User: The target is a MazF family transcriptional regulator from Nitrospirota: MTSYDRGDVVLATLPFSGLTGIKQRPAVVVSAPHPSVDLLLLPPTSKLEHLQLGEFALADWKAAGLLFPSAIKRGLFTLDSARINRRFGRLTTADQEGLNRALRLWLGL
The starting binder is a nanobody, numbered sequentially: QVQLQESGGGLVQPGGSLRLSCAASGTTFRDNVLGWYRQAPGKERELVASINDDDSTRYAESVEGRFTISRDNVKNTLYLQMNSLKPEDTAMYYCRDFVTDSWGQGTQVTVSS

Computed backbone of the complex, before any changes:
């Protein structure tokens, strides 16, 4: 039984930009553990240009387990935890603080 | 069962070149995120080069301009072309398929000065 904590970096089954395939892609868990199987996720992107309000590049994407410089962009997803392949990393404390600031801004908190 | 097998390592003089290969079975490299890592004695394993699902690539600063990662989807093989080798490149080199979390056994590269 696997529980996913806020800040975990997971490999999840998400649609790819084309209509011909579904690809496994990184996502950051932003929800706290909950008895529900649904998670709130933010997929990071290796497309670092044109960052908008609250969006930020991870200070340490390598420590998070990623293979490319990556940014958190605005775009929350809800996903059934059954669609998670595995946890492969975790944001550093500094990057979790960046995520917290972005979420507060985007959610008006 | 996923198996990755590296080859192409060896002893080379500074300034020389080597081409590493990583052949895969039990997985298809086509759309996977793949990487080459290296580990010198007494050091942590470090990411050297990676190739994304869209074939975009990234290199560690220490190897940029000298190393080239590529894949052959027909042969299901990942490559690392290493040019202008330096003694600092001496390490065990490992292939990784990030999607299946699979690693090869490694191939030794030794650059003697």
Where do they meet?

Reply: The binder's CDR2 lies against target W61, L67, F68 and P69, and its CDR3 against L67, R86 and F88. Binder aspartates pair with target K23 and K47. Every structure and binding effect here is computed, not measured.

User: Binder D31 forms a salt bridge with target K23. Could D31E cost some grip?

Reply: No, the predicted grip stays about the same. The longer glutamate only grazes K23, so that bridge seems dispensable. The start remains the incumbent, the best design so far.

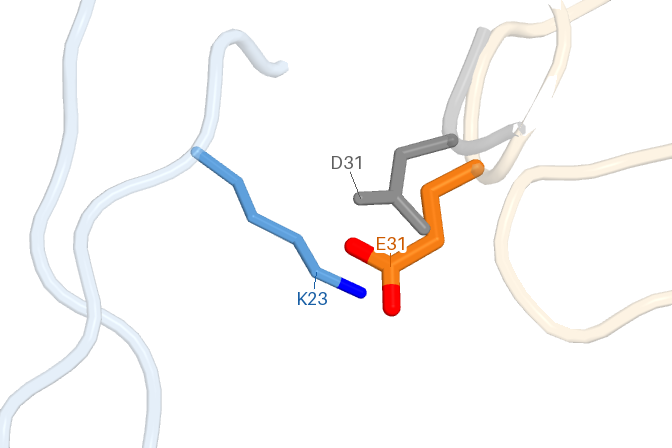
D31E beside K23, with the old side chain gray, the new one orange and target residues blue. Each close-up shows one of several predicted models, with close polar atoms joined by dashes; the text follows the consensus of the predictions, so the two can differ.

User: D101 rests against target R86. Claim: D101N is a better binder. Agree or disagree?

Reply: Disagree; it is predicted to bind worse, with no reliable placement. Losing a negative charge near the arginine may hurt in this setting.

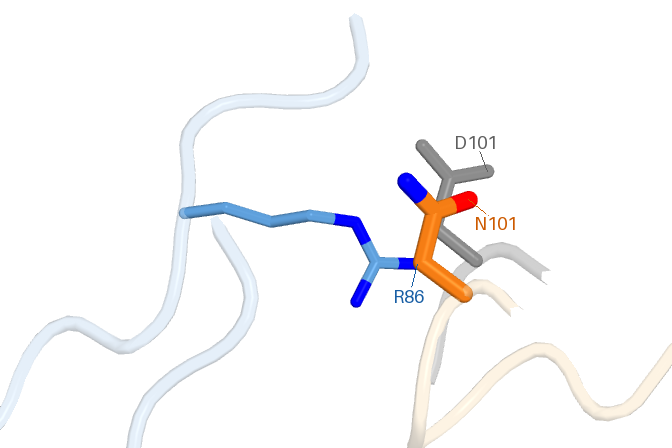
D101N beside target R86.

User: V99 hydrogen-bonds to target R86 through the backbone. Does V99I reduce binding?

Reply: No, it increases predicted binding. Isoleucine keeps that bond and reaches target L11, probably adding hydrophobic packing with its extra carbon. V99I becomes the incumbent.

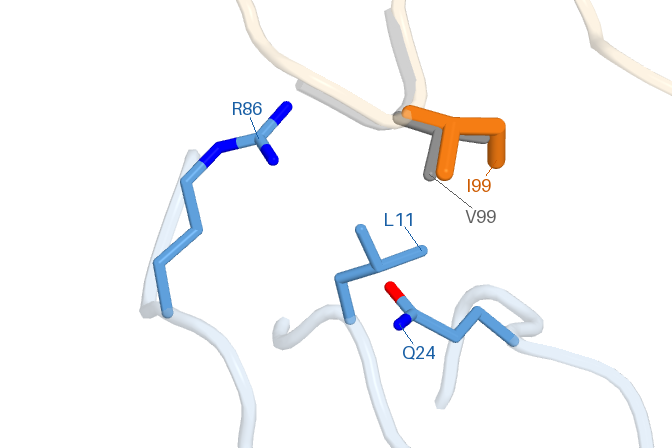
V99I with target L11, Q24 and R86.

User: N52 hydrogen-bonds to target S46 and touches F68. Is N52D stronger or weaker than the incumbent?

Reply: Much weaker, as modelled, and its pose is uncertain. A charge beside F68 may be poorly accommodated in this particular design.

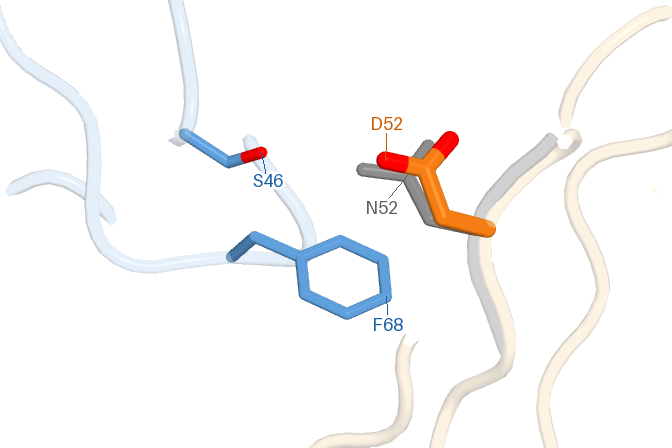
N52D, overlaid on the earlier pose, with target S46 and F68.

User: S50 sits against target L67 and F68, hydrogen-bonding to the L67 backbone. Say whether S50L raises binding.

Reply: It doesn't; predicted binding falls sharply, without a dependable pose. Leucine cannot make that bond and may crowd the spot.

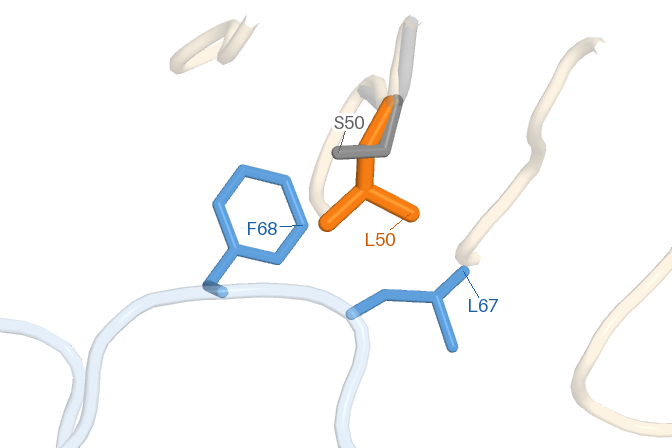
S50L, overlaid on the earlier pose, with target L67 and F68.

User: Could S50A/D101L, changing that serine and the aspartate against target R86, cost grip?

Reply: Yes, the predicted grip loosens greatly, and no clear pose emerges. Both polar groups go at once, so neither edit can be blamed alone.

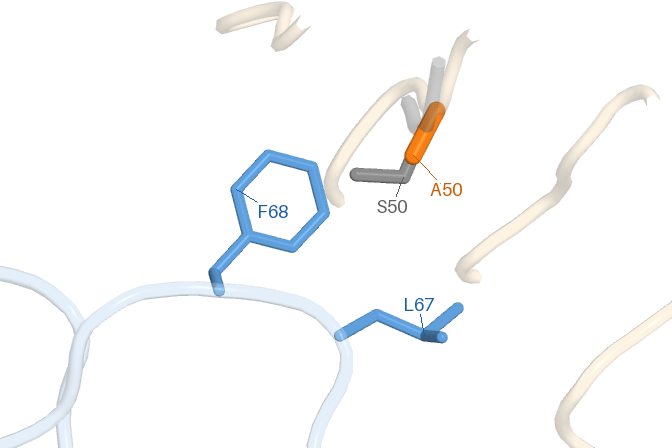
The S50A edit with target L67 and F68.

User: F98 packs against target L67 and F88, with a backbone bond to R86. Claim: F98W beats the incumbent.

Reply: Disagree; it is expected to bind worse. Tryptophan keeps those contacts, adds target L11 and P26, and hydrogen-bonds to the G65 backbone. The contacts don't explain the loss, though the larger ring may fit awkwardly.

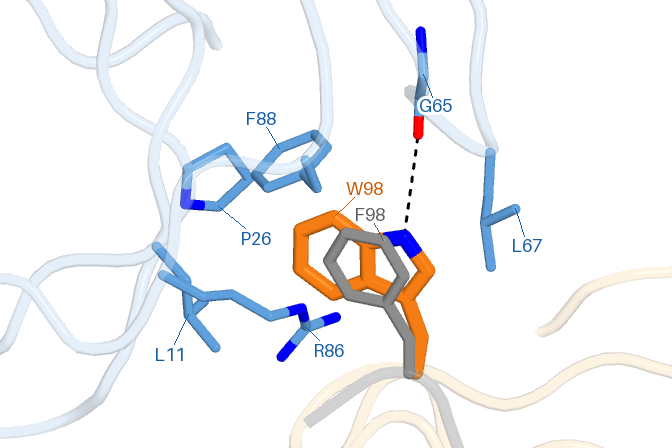
F98W with target L11, P26, G65, L67, R86 and F88.

User: D53 pairs with target K23. Does D53Q/F98D, which also replaces the ring against L67 and F88, reduce binding?

Reply: Yes, predicted binding drops steeply, and placement is unreliable. A lost salt bridge or a charge among hydrophobic residues could each be responsible.

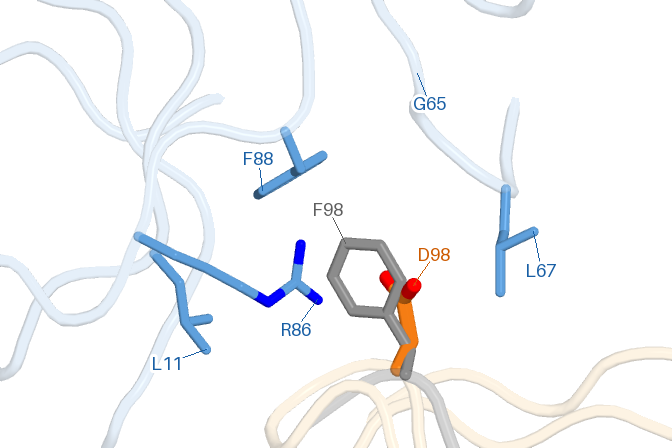
The F98D edit with target L11, G65, L67, R86 and F88.

User: L34 only brushes target L67. Does L34I make a stronger binder or a weaker one?

Reply: A weaker one, by prediction. Isoleucine holds no lasting target contact. So little is lost that the cause is unclear; branching near the backbone might disturb the nanobody locally.

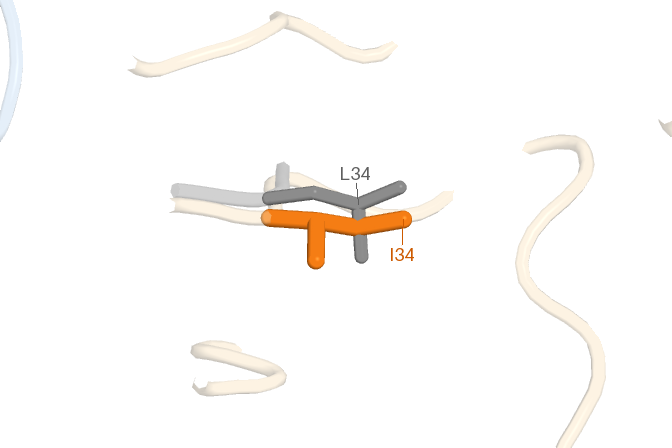
L34I, with no target residue near enough to draw.

User: F98Q/D101N changes the ring against target L67 and F88 and the aspartate against R86. Say whether it raises binding.

Reply: It doesn't; predicted binding is about flat. Q98 touches target L66 and L67 and bonds to the L67 backbone, while N101 meets F88. Binder V33, Y37 and L47 gain contacts with F68, L67 and W61, respectively. The D54 bridge to target K47 disappears, as does the like-charge encounter of binder R96 with R86. Gains and losses may cancel, and the incumbent stays.

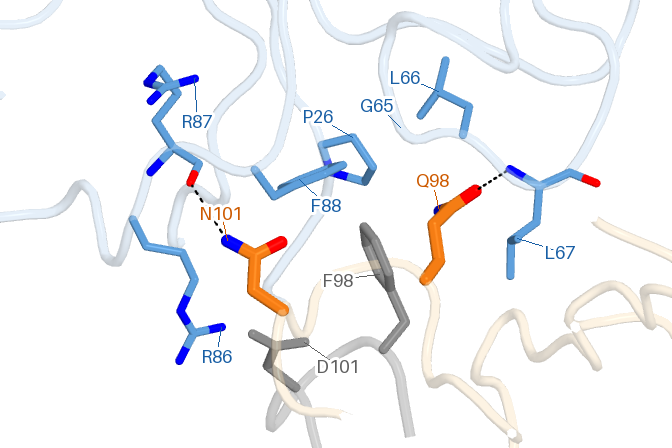
F98Q/D101N with target residues including L66, L67, R86 and F88.

User: I51 makes glancing contact with target F68. Could I51E cost grip?

Reply: Yes, the modelled grip loosens greatly, leaving the pose uncertain. This position usually faces a nanobody's core, where a charge could unsettle CDR2.

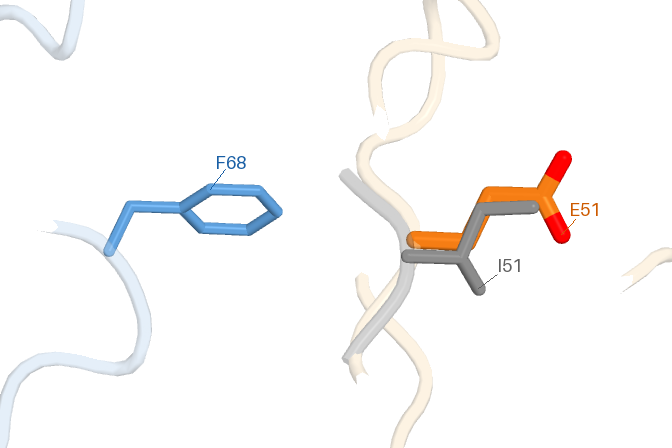
I51E beside target F68.

User: D54 forms a salt bridge with target K47. Claim: D54I binds better than the incumbent.

Reply: Disagree; it is predicted to bind worse. Isoleucine finds no stable contact, and binder N52 loses its bond to target S46. The lysine probably favors an acidic partner.

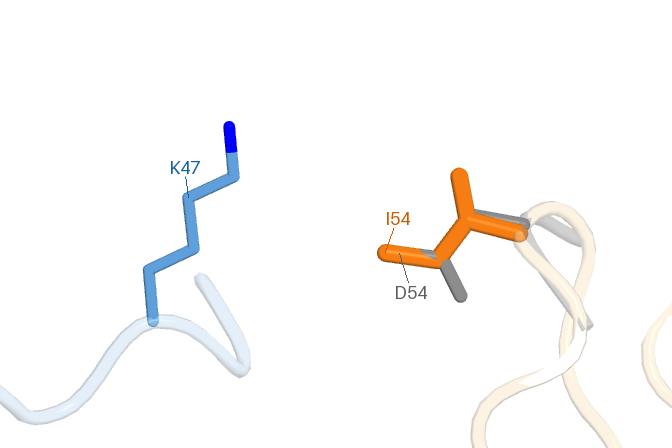
D54I beside target K47.

User: R58 lies on target W61, F68 and P69, near the like-charged K62, and D101 touches R86. Does R58E/D101N reduce binding?

Reply: Yes, greatly in the prediction, with no trustworthy pose. Glutamate may suit that hydrophobic patch poorly despite K62, but D101N has already hurt alone.

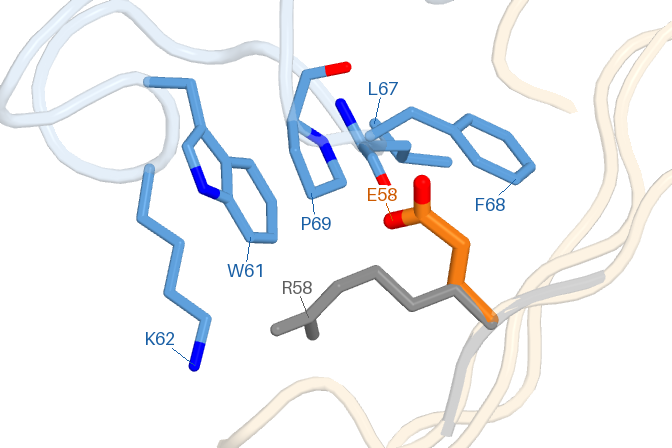
R58E, overlaid on the earlier pose, with target W61, K62, L67, F68 and P69.

User: S56 skims target F68. Is S56I stronger or weaker?

Reply: Neither; predicted binding is about equal. Isoleucine only grazes target S46 and F68, while binder S50 loses its packing against L67. This position seems peripheral.

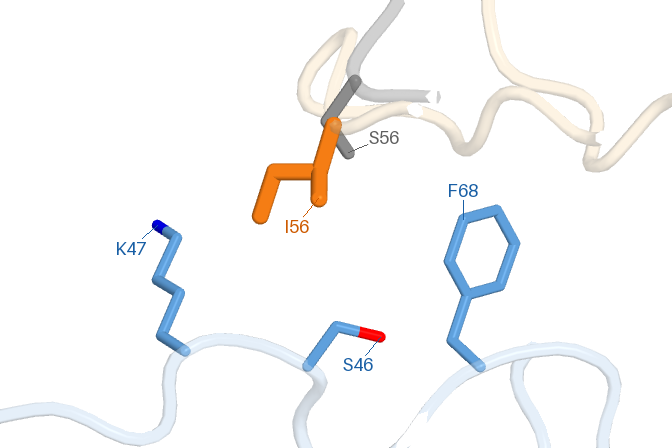
S56I with target S46, K47 and F68.

User: In the incumbent, D31 makes only light contact with target K23. Say whether D31V raises binding.

Reply: It doesn't; computed binding falls sharply, and the pose is doubtful. Since glutamate is tolerated, charge or polarity may matter here more than direct contact.

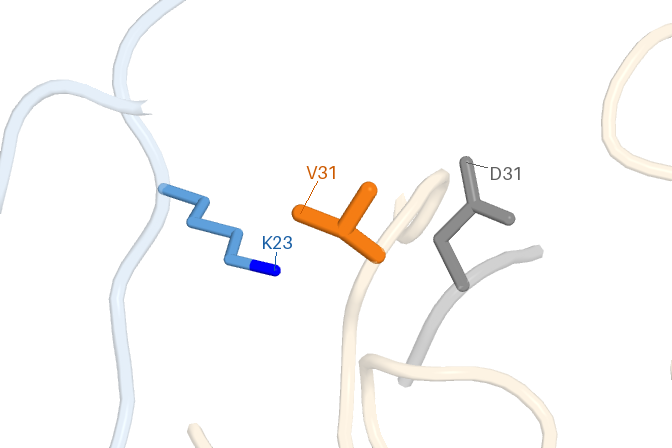
D31V beside target K23.

User: Could R58M, replacing the arginine on target W61, F68 and P69 near K62, cost grip?

Reply: No, the predicted grip tightens greatly. Methionine keeps all three packing partners, and binder D53 gains a salt bridge to target R25. A neutral side chain likely suits the hydrophobic patch while removing repulsion from K62. This design becomes the incumbent.

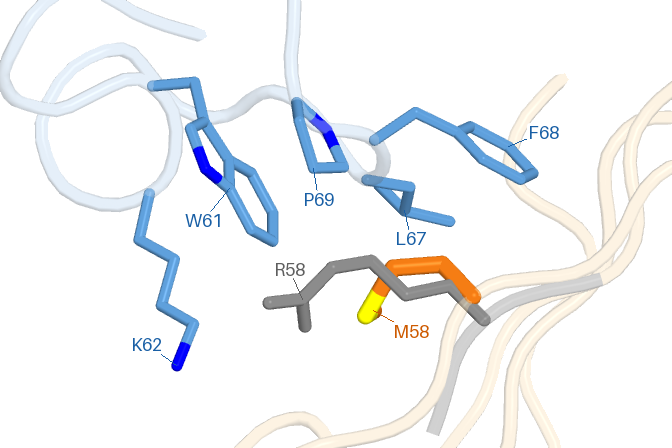
R58M with target W61, K62, L67, F68 and P69.

User: M58 covers that patch, and D101 now forms a salt bridge with target R86. Claim: M58Y/D101N binds better still.

Reply: Agree, it is predicted to bind better and becomes the incumbent. Y58 packs against W61, F68 and P69 and hydrogen-bonds to K62, while N101 touches R86 without the bridge. Tyrosine plausibly serves both the hydrophobic patch and the lysine, but neither edit is isolated on this background.

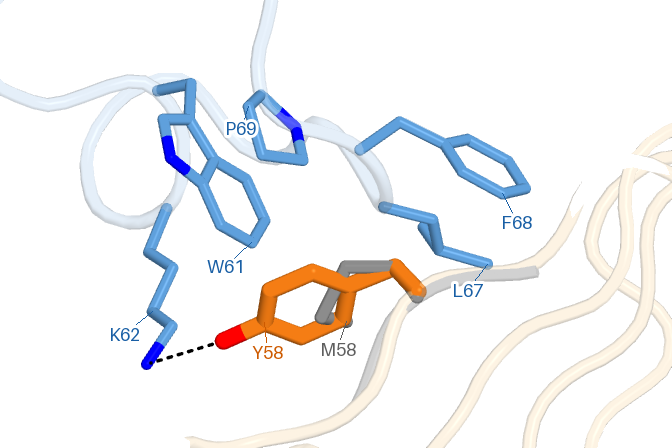
The M58Y edit with target W61, K62, L67, F68 and P69.

User: N52 now touches target F68 without bonding to S46. Does N52D reduce binding here?

Reply: No, predicted binding holds, and the incumbent stays. Aspartate keeps the F68 contact. Unlike before, there is no S46 bond to lose, which may explain the tolerance.

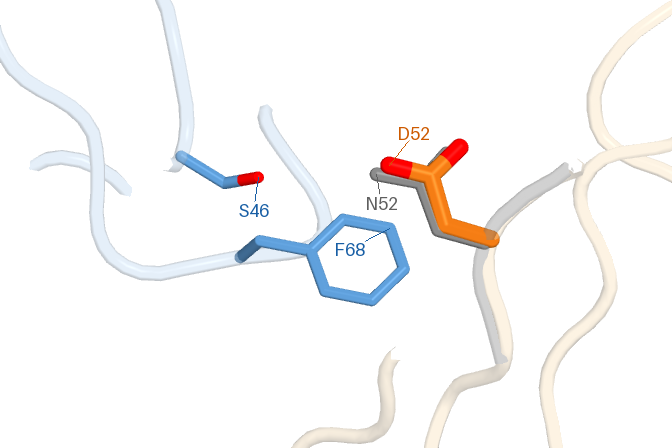
N52D with target S46 and F68.

User: F98 lies against target L67 and F88, I99 against L11 and Q24, and both make backbone bonds to R86. Is F98Y/I99V stronger or weaker?

Reply: Much weaker, as predicted. Y98 keeps the old contacts and adds a bond to the target's G65 backbone, but V99 only skims L11, Q24, N85 and R86. Losing isoleucine's packing and backbone bond probably contributes, though tyrosine may share the blame.

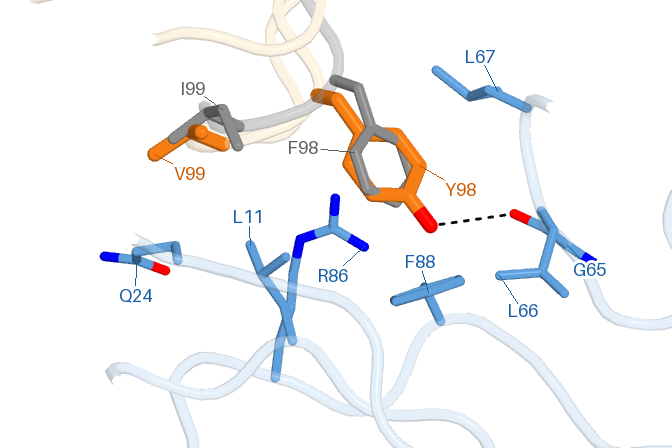
F98Y/I99V with target residues including L11, Q24, G65, L67, R86 and F88.

User: Which design is best overall?

Reply: R58Y/V99I/D101N, predicted to bind far better than the start, with a confidently modelled interface: QVQLQESGGGLVQPGGSLRLSCAASGTTFRDNVLGWYRQAPGKERELVASINDDDSTYYAESVEGRFTISRDNVKNTLYLQMNSLKPEDTAMYYCRDFITNSWGQGTQVTVSS

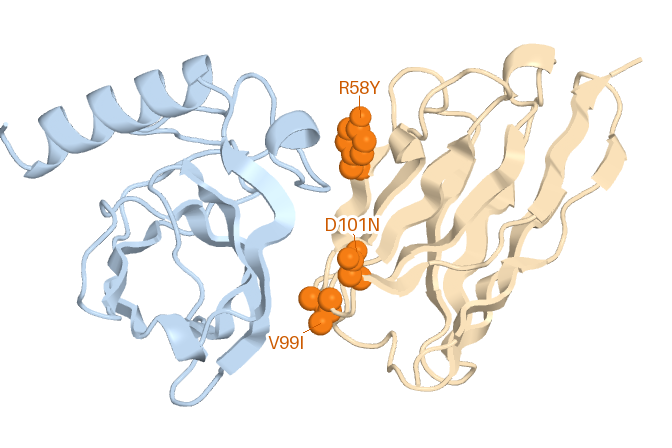
The final complex, with the target pale blue, the binder pale orange and side chains changed from the start as orange spheres.

User: What does this target want from a binder?

Reply: The predictions favor an uncharged, largely hydrophobic side chain at binder position 58, methionine or tyrosine, over target W61, F68 and P69. In CDR3, they favor F98 against L67 and F88, and I99 reaching L11 and Q24, both with backbone bonds to R86. They also favor a small hydrogen-bonding serine at 50 beside L67, and acidic residues at 31, 53 and 54 toward K23 and K47, although 53 is never edited alone.

Position 56 tolerates isoleucine, while edits at 52 and 101 depend on the surrounding design. The predictions argue against charge at 51 or 58, bulk at 50, isoleucine at 34, hydrophobic replacements at 31 or 54, and a larger ring at 98, even when it adds contacts.